A lone tryptophan, reaching out from a helix, sits beside the beta strands and loops that make up the rest of this site. It belongs to a DUF971 domain-containing protein from Luteibacter anthropi, our target for a 65-residue minibinder.

The target: MSRPRPLDITLHQASRVLEVVFDNGERFRLPYEYLRVNSPSAEVQGHGPGQKVLVSGKRHVGISAVEPTGHYGVLLRFDDGHASGIFGWDTLHDLGRAYESAWPAYLAQLEEKGLSRE

The starting binder: MTSRLRITFLQLNANGEETFRATFDFTPDDSREDGYPLFDFSKLPPPPSPDDDFRFIFEFIDDDQ

This is the structural model for those sequences.
């Protein structure tokens, strides 16, 4: 069964939310911060298992540009200078489905480590 | 198999009104080394306000399938 593909991506600049609608009817509203701290780039994910960086201080990050990448994703250019994460459709879908559990877990991890979203 | 990806880009003001629209067709070989199409929000006509939204509508077109 093929993975869902997007029909619509809307960048809500005032609220800093990316809204994505997939062709299977799923709709996700993902904060830019969530996308930034889970970026599929080596800066965030590292170069091997267990090397993911806990990124903090991104509460107010914006997205300044979008660059389609082949038929499989988009590069999101964040206004903090991070522009190395290619968000494939599969990545966006996985992040969308994970949001309800991963977002609170991230916030708890910041609190545990004494780190700020600011 | 998908032979084209059509992307429609919309700039929307705070009232949800469309202020800019562009449509682009991409084939699998459009990922050439001289760059992907870049939608840089700072270079739009009209220049964006902070409350503008940007919308991308995707159509995966299979002309041969």
């Amino acid at each position: 069964m093929s993975r869902p593909r997007p029909l619509d991506i809307t960048l809500h600049q005032a609220s800093r939310v990316l809204e994505v609608v997939f062709d299977n009817g799923e709709r996700f509203r993902l904060p830019y911060e969530y996308l930034r701290v889970n970026s599929p780039s080596a800066e965030v994910q590292g170069h091997g298992p267990g090397q993911k960086v806990l990124v903090s201080g991104k509460r107010h990050v914006g997205i300044s540009a979008v660059e389609p990448t082949g038929h499989y994703g988009v590069l999101l250019r964040f206004d903090d200078g991070h522009a190395s994460g290619i968000f494939g459709w599969d990545t966006l879908h996985d992040l969308g489905r994970a949001y309800e559990s991963a977002w609170p877990a991230y916030l708890a991890q910041l609190e545990e480590k004494g780190l700020s979203r600011e | 198999m998908t032979s084209r990806l059509r992307i429609t880009f919309l700039q929307l003001n705070a009232n949800g009104e469309e202020t800019f629209r562009a449509t682009f067709d991409f084939t699998p070989d459009d990922s050439r080394e001289d760059g992907y199409p870049l939608f840089d929000f700072s270079k739009l006509p009209p220049p964006p306000s902070p409350d503008d939204d940007f919308r991308f509508i995707f159509e995966f077109i299979d002309d041969d399938q």

Every structure and every effect on binding here comes from computation, with nothing measured at the bench. Each trial makes changes to the parent, meaning the best binder so far, and is judged against it.

Q: Trial 1 is P28K/D40A/F56E/F58L. The binder's F56 and F58 lie on a strand paired with the target, F56 against target L11 and V66, F58 against target P6, L7, I9 and W89. In the binder's loops, P28 rests on target H71 and D40 grazes target S64 and A65. Does the variant retain less predicted affinity than the parent?

A: Yes, far less, and it has no reliable bound structure. A charge on a greasy surface and the loss of a broad ring are likely culprits, though no change is tested alone.

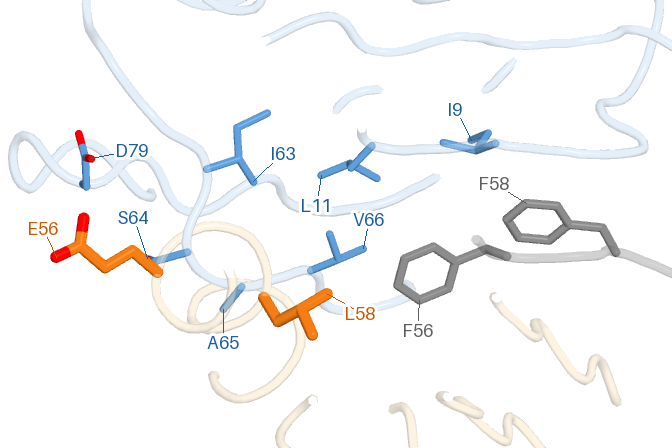
F58L/F56E near target I9, L11 and V66, with old side chains gray, new ones orange and target residues blue. Here and below, any dashes link polar atoms that lie close in one sampled model; the text counts only contacts that most of the models share.

Q: Trial 2 is S3F/F39R. Binder S3 has no lasting partner, while loop residue F39 lies against target V66 and P68 and shares a backbone hydrogen bond with that valine. Is this a predicted gain or a loss?

A: Seemingly a loss. The new F3 reaches target H71, but R39 holds on to nothing and the binder shifts. Arginine is probably a poor substitute on this nonpolar patch.

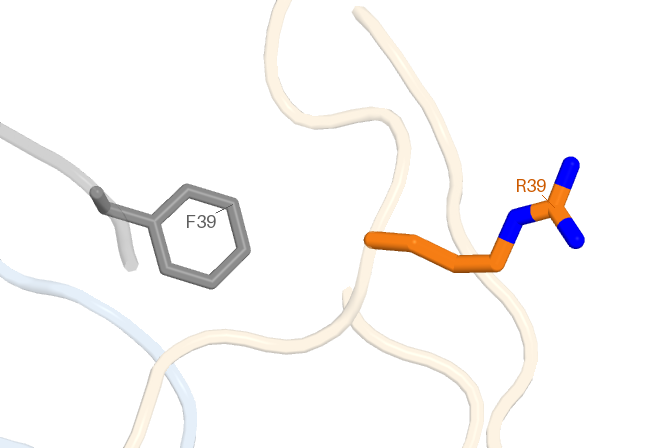
F39R in the binder.

Q: Trial 3, F56T/F58Q, swaps the rings covering target L11, V66, I9 and W89 for uncharged polar side chains. Is it neutral for modelled binding?

A: No, it is severely detrimental, and the binder cannot be placed with confidence. The nonpolar bulk of this pair appears essential, since removing it hurts even without adding a charge.

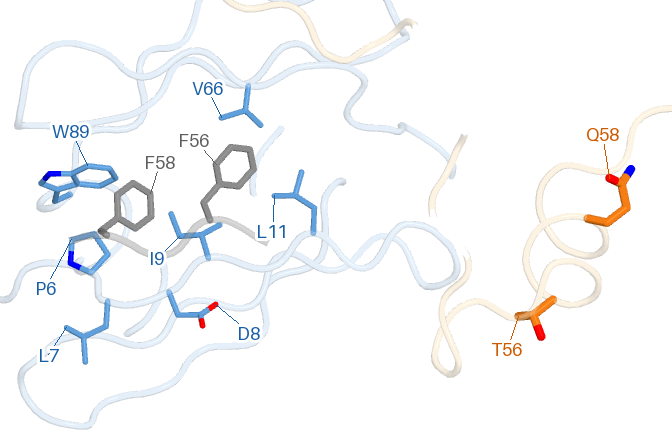
F58Q/F56T near target I9, L11, V66 and W89.

Q: Trial 4 is P37R/R55G. Binder P37 skims target V66, E67 and P68. On the pairing strand, R55 lies against target T10 and forms a salt bridge with target D8. Do the changes reduce predicted affinity?

A: No, they leave it about as is, so the parent stays. R37 skims the same residues, and G55 gives up the salt bridge. That bridge looks dispensable, perhaps because water competes for both charges.

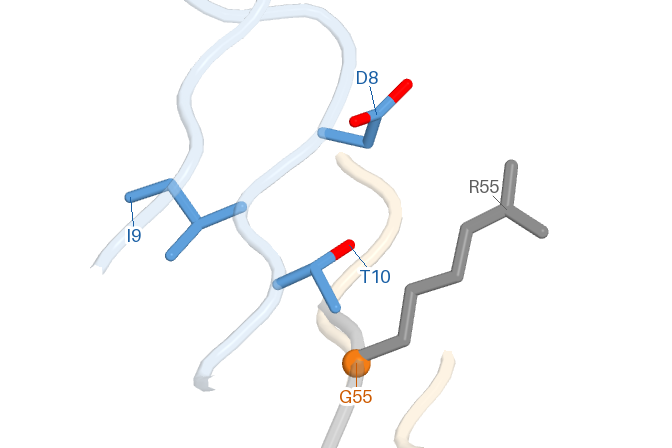
R55G beside target D8, I9 and T10.

Q: Trial 5 is F26Y/F39P/F54Q/F60L. Binder F26 brushes target H71, F39 covers target V66 and P68, F54 leans on target Q13, and F60 meets target R5, P6 and W89. Does the variant retain less computed affinity?

A: Yes, it retains less. The binder shifts, Y26 and L60 make no stable contact, and Q54 keeps only its backbone bond to target L11. P39 moves to target Y72 and loses the bond to target V66, plausibly because proline has no backbone NH to donate.

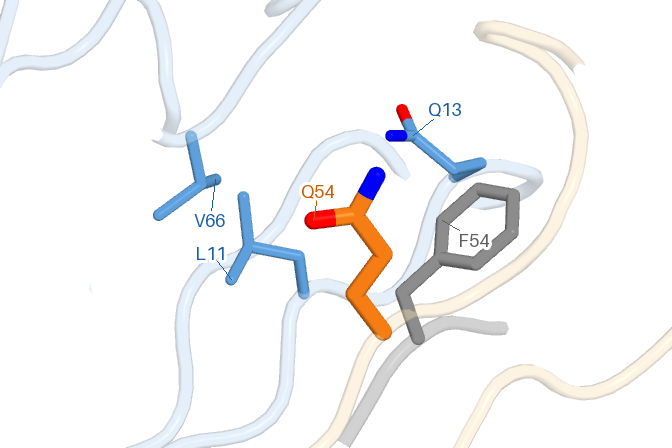
F54Q with target L11, Q13 and V66.

Q: Trial 6 is T27L/P37R/L38E/D53S. Binder T27 and P37 only graze the target, loop residue L38 rests on target R77, and D53 hydrogen-bonds to target H12 and Q13. Should we expect a gain or a loss for binding?

A: A predicted gain, and this becomes the parent. E38 forms a salt bridge with target R77 and lies against target A65 and E67, despite the latter's like charge. S53 keeps the bond to target H12, while binder P50 and D52 gain backbone bonds to target A14 and Q13. L27 and R37 remain peripheral. Both the charge pairing and the added backbone bonds could contribute.

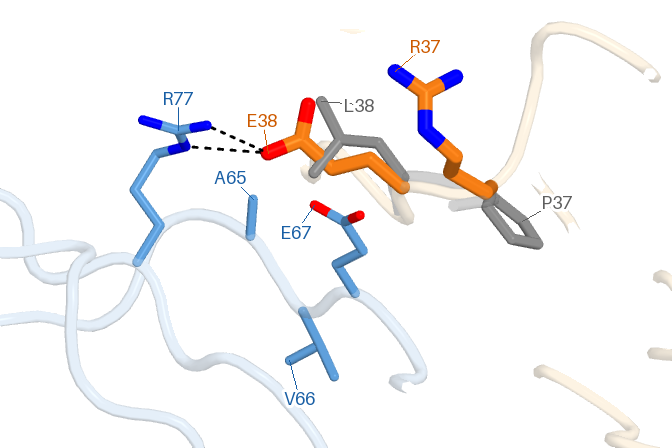
L38E/P37R near target A65, V66, E67 and R77.

Q: Trial 7 is T2V/P28R/F39I/F60W. Binder T2 hydrogen-bonds to target R5 and, like P28, touches target H71. F39 sits on target P68, and F60 on target R5, P6 and W89. Is the set computed to be neutral?

A: No, it's detrimental. W60 keeps its neighbours and adds a hydrogen bond to the backbone of target P6, but V2 lets go, R28 hardly reaches target H71, and I39 leaves target P68. Those losses may outweigh anything the larger ring offers.

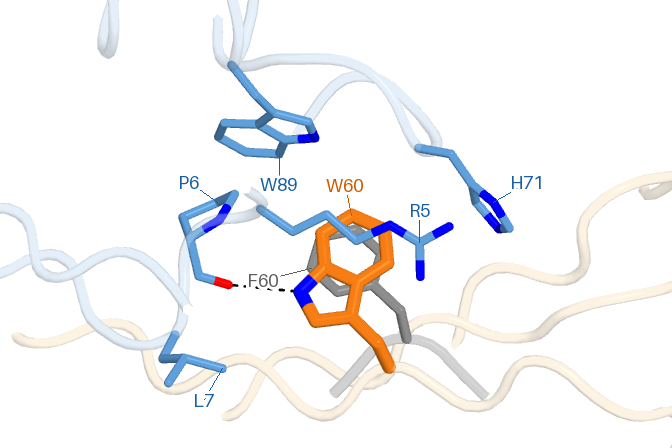
F60W beside target R5, P6 and W89.

Q: Trial 8 is P28G/F56W. Binder P28 rests on target H71, and F56 fits against target L11 and V66. Does this pair reduce modelled affinity?

A: Yes, sharply, leaving no dependable picture of the complex. Tryptophan may be too large for the space, or glycine may loosen a loop that proline stiffens.

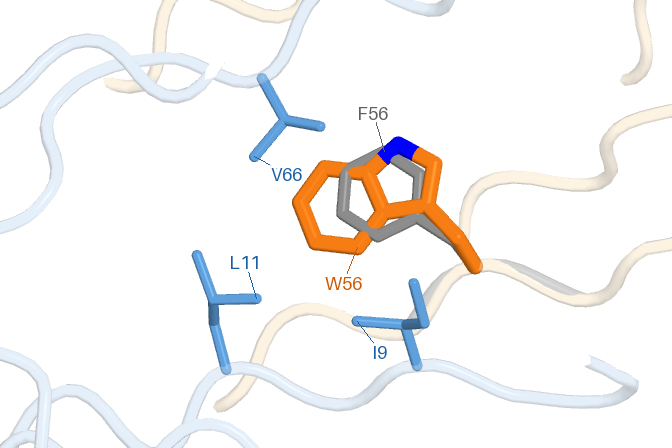
F56W with target I9, L11 and V66.

Q: Trial 9 is E38D/R55Q/F56L/F58V. Binder E38 and R55 form salt bridges with target R77 and D8, while F56 and F58 cover the surface from target L11 to W89. Does the variant hold less predicted affinity than its parent?

A: Yes, much less. D38 keeps its bridge and Q55 does not. The strand stays paired, but L56 loses target L11, and the V58 side chain reaches only target P6. Being hydrophobic is apparently not enough without the size to fill the space.

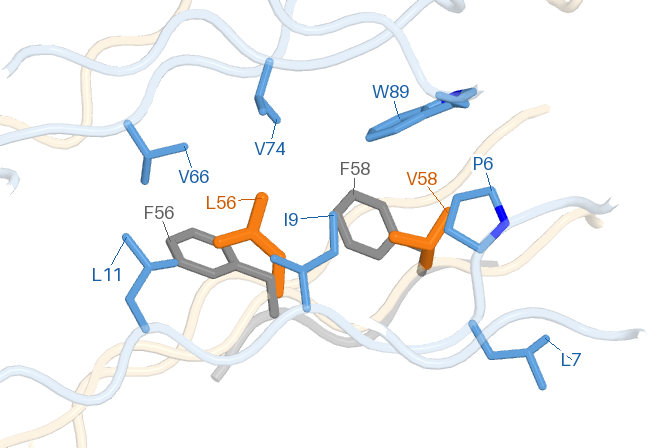
F58V/F56L near target P6, I9, L11, V66 and W89.

Q: Trial 10, S31T/G35A, alters binder loop residues with no regular target partner. Would you call it a gain or a loss in the model?

A: Seemingly neither; it's a wash, and the parent stays. Neither new side chain engages the target, which probably explains the indifference.

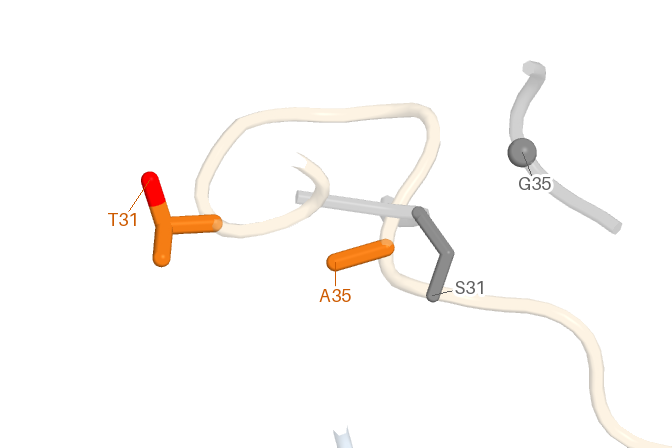
S31T/G35A in the binder.

Q: Trial 11 is F39Y/P50V/F56W/F58Y. Binder F39 lies on target P68, P50 bonds to the backbone of target A14, and F56 and F58 cover target L11, V66, I9 and W89. Is this neutral for predicted binding?

A: No, it is highly detrimental, and no trustworthy complex emerges. All the rings remain aromatic, so exact shape or the added hydroxyls may matter. F56W, shared with trial 8, is a suspect but again has company.

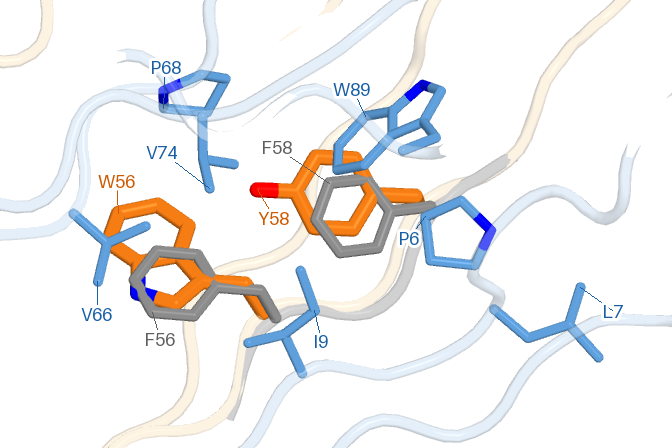
F58Y/F56W near target P6, I9, V66 and W89.

Q: Trial 12 is L27Y/D52N, both in loops. Binder L27 brushes target H71, and D52 shares a backbone bond with target Q13. Do these changes lower computed affinity?

A: No, it stays about level, and the parent is kept. Y27 remains on the fringe. N52 adds contact with target Q13 and preserves the backbone bond, which presumably suits either of these similarly shaped residues.

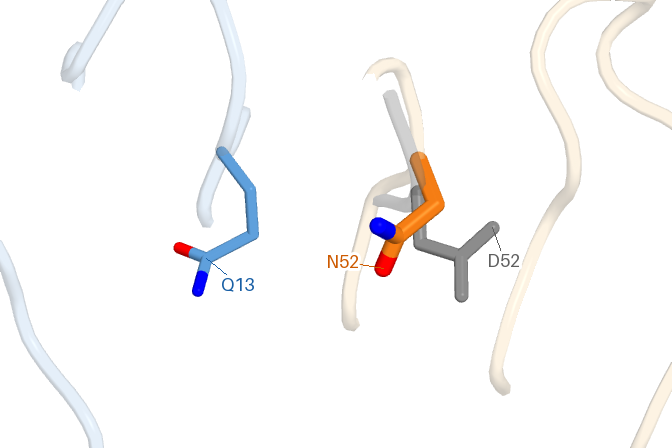
D52N beside target Q13.

Q: Trial 13 is I7V/R37K/D52A/F54N. Binder I7, on the first strand, touches target P68, which R37 also skims. D52 and F54 both engage target Q13. Is the variant expected to retain less affinity?

A: Yes, far less in the model. V7 falls short of target P68, K37 stays marginal, A52 loses its backbone bond, and N54 keeps only the bond to target L11. Trimming side chains in separate parts of the interface may add up.

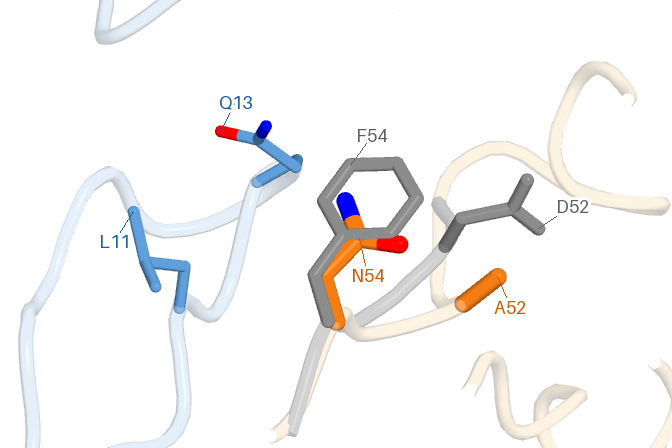
F54N/D52A with target L11 and Q13.

Q: Trial 14 is R32P/P45D, at binder loop positions that make no sustained contact with the target. Is the prediction a gain or a loss?

A: Seemingly a gain, and the variant becomes the parent. P32 settles against target T69, while D45 stays clear of the target. Proline may steady its loop in a useful shape, although the two changes cannot be credited separately.

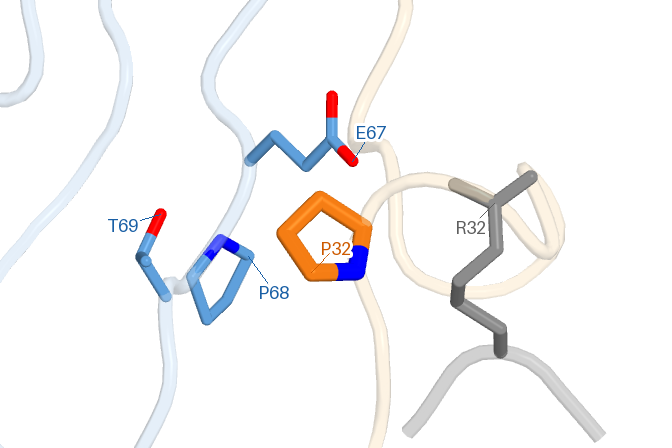
R32P near target E67, P68 and T69.

Q: Trial 15 is L5E/P28Y/E38W/D40Y. Binder L5 and P28 lie against target H71, E38 pairs with target R77, and D40 grazes target S64 and A65. Is this neutral as far as modelled binding goes?

A: No, it's strongly detrimental. W38 spreads over target A65, V66, E67, L75 and R77, Y28 adds target G70, and Y40 meets target A65. Yet the salt bridge goes, as do the hydrogen bonds from the binder backbone at positions 5 and 26 to target H71. Extra contact seems a poor trade for those polar pairings.

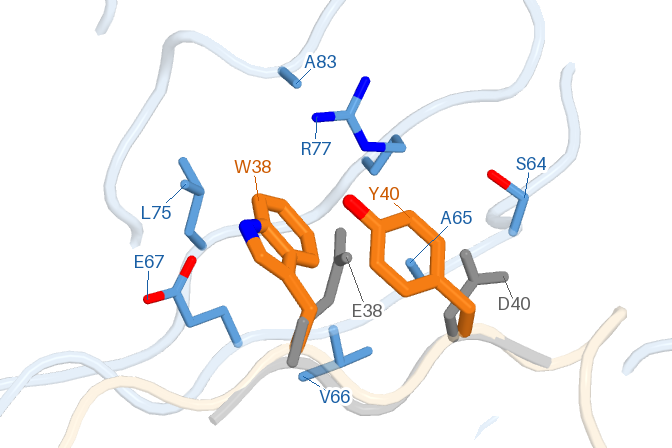
E38W/D40Y near target A65, E67, L75 and R77.

Q: Trial 16 is I7T/D30K/E33L/D40R. Binder I7 touches target P68, D30 skims target G70, E33 has no partner, and D40 brushes target S64 and A65. Does the set reduce predicted affinity?

A: Yes, it does. T7 loses target P68, K30 and L33 find no partner, and R40 rests on target A65, near the positive target R77. Charge repulsion and lost nonpolar contact are both plausible causes.

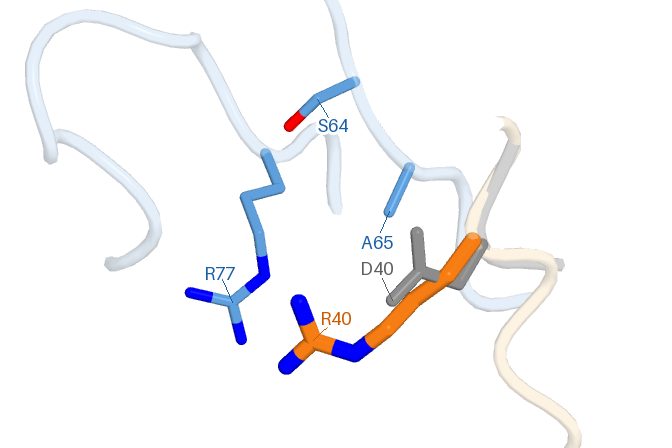
D40R with target S64, A65 and R77.

The best design overall comes from trial 14, carrying T27L/P37R/L38E/D53S from trial 6 along with R32P/P45D. Its interface is confidently predicted, and its computed binding improves on the start.

Its sequence: MTSRLRITFLQLNANGEETFRATFDFLPDDSPEDGYREFDFSKLDPPPSPDDSFRFIFEFIDDDQ

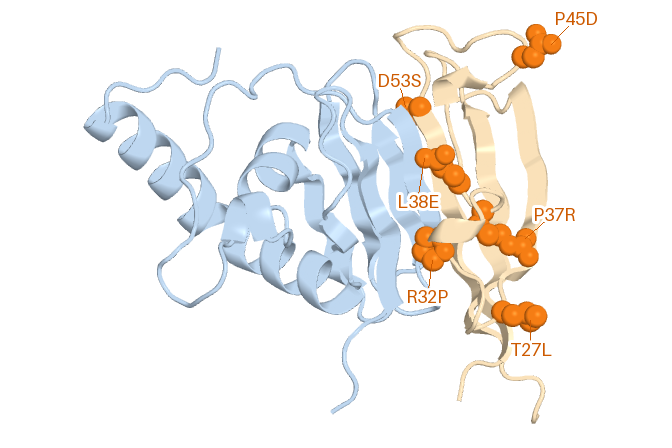
The whole final complex, with the target pale blue, the binder pale orange and side chains that differ from the start as orange spheres.

The predictions favor a binder strand paired with the backbone of target L7, I9 and L11, with phenylalanines at binder positions 56 and 58 covering the nonpolar surface from target L11 and V66 to W89. Every trial that disturbs this pair fares far worse, whether the replacements are polar, smaller or larger, though position 58 never changes without 56.

Around that core, they favor keeping binder F54 and F60 along the strand, I7 and F39 on target P68, and L5 and P28 on target H71, with the caution that the evidence comes from combined changes. Binder F41 covers target L11, I63 and S64 but is never varied. The improved designs also bring a glutamate at binder position 38 facing target R77, a serine at 53 bonding to target H12, and a proline at 32 against target T69.

Binder positions 27, 31, 35 and 55 look tolerant. What the predictions discourage is reshaping the central rings, shrinking the side chains on target P68, placing a positive charge beside target R77, and giving up well-matched polar bonds for bulk.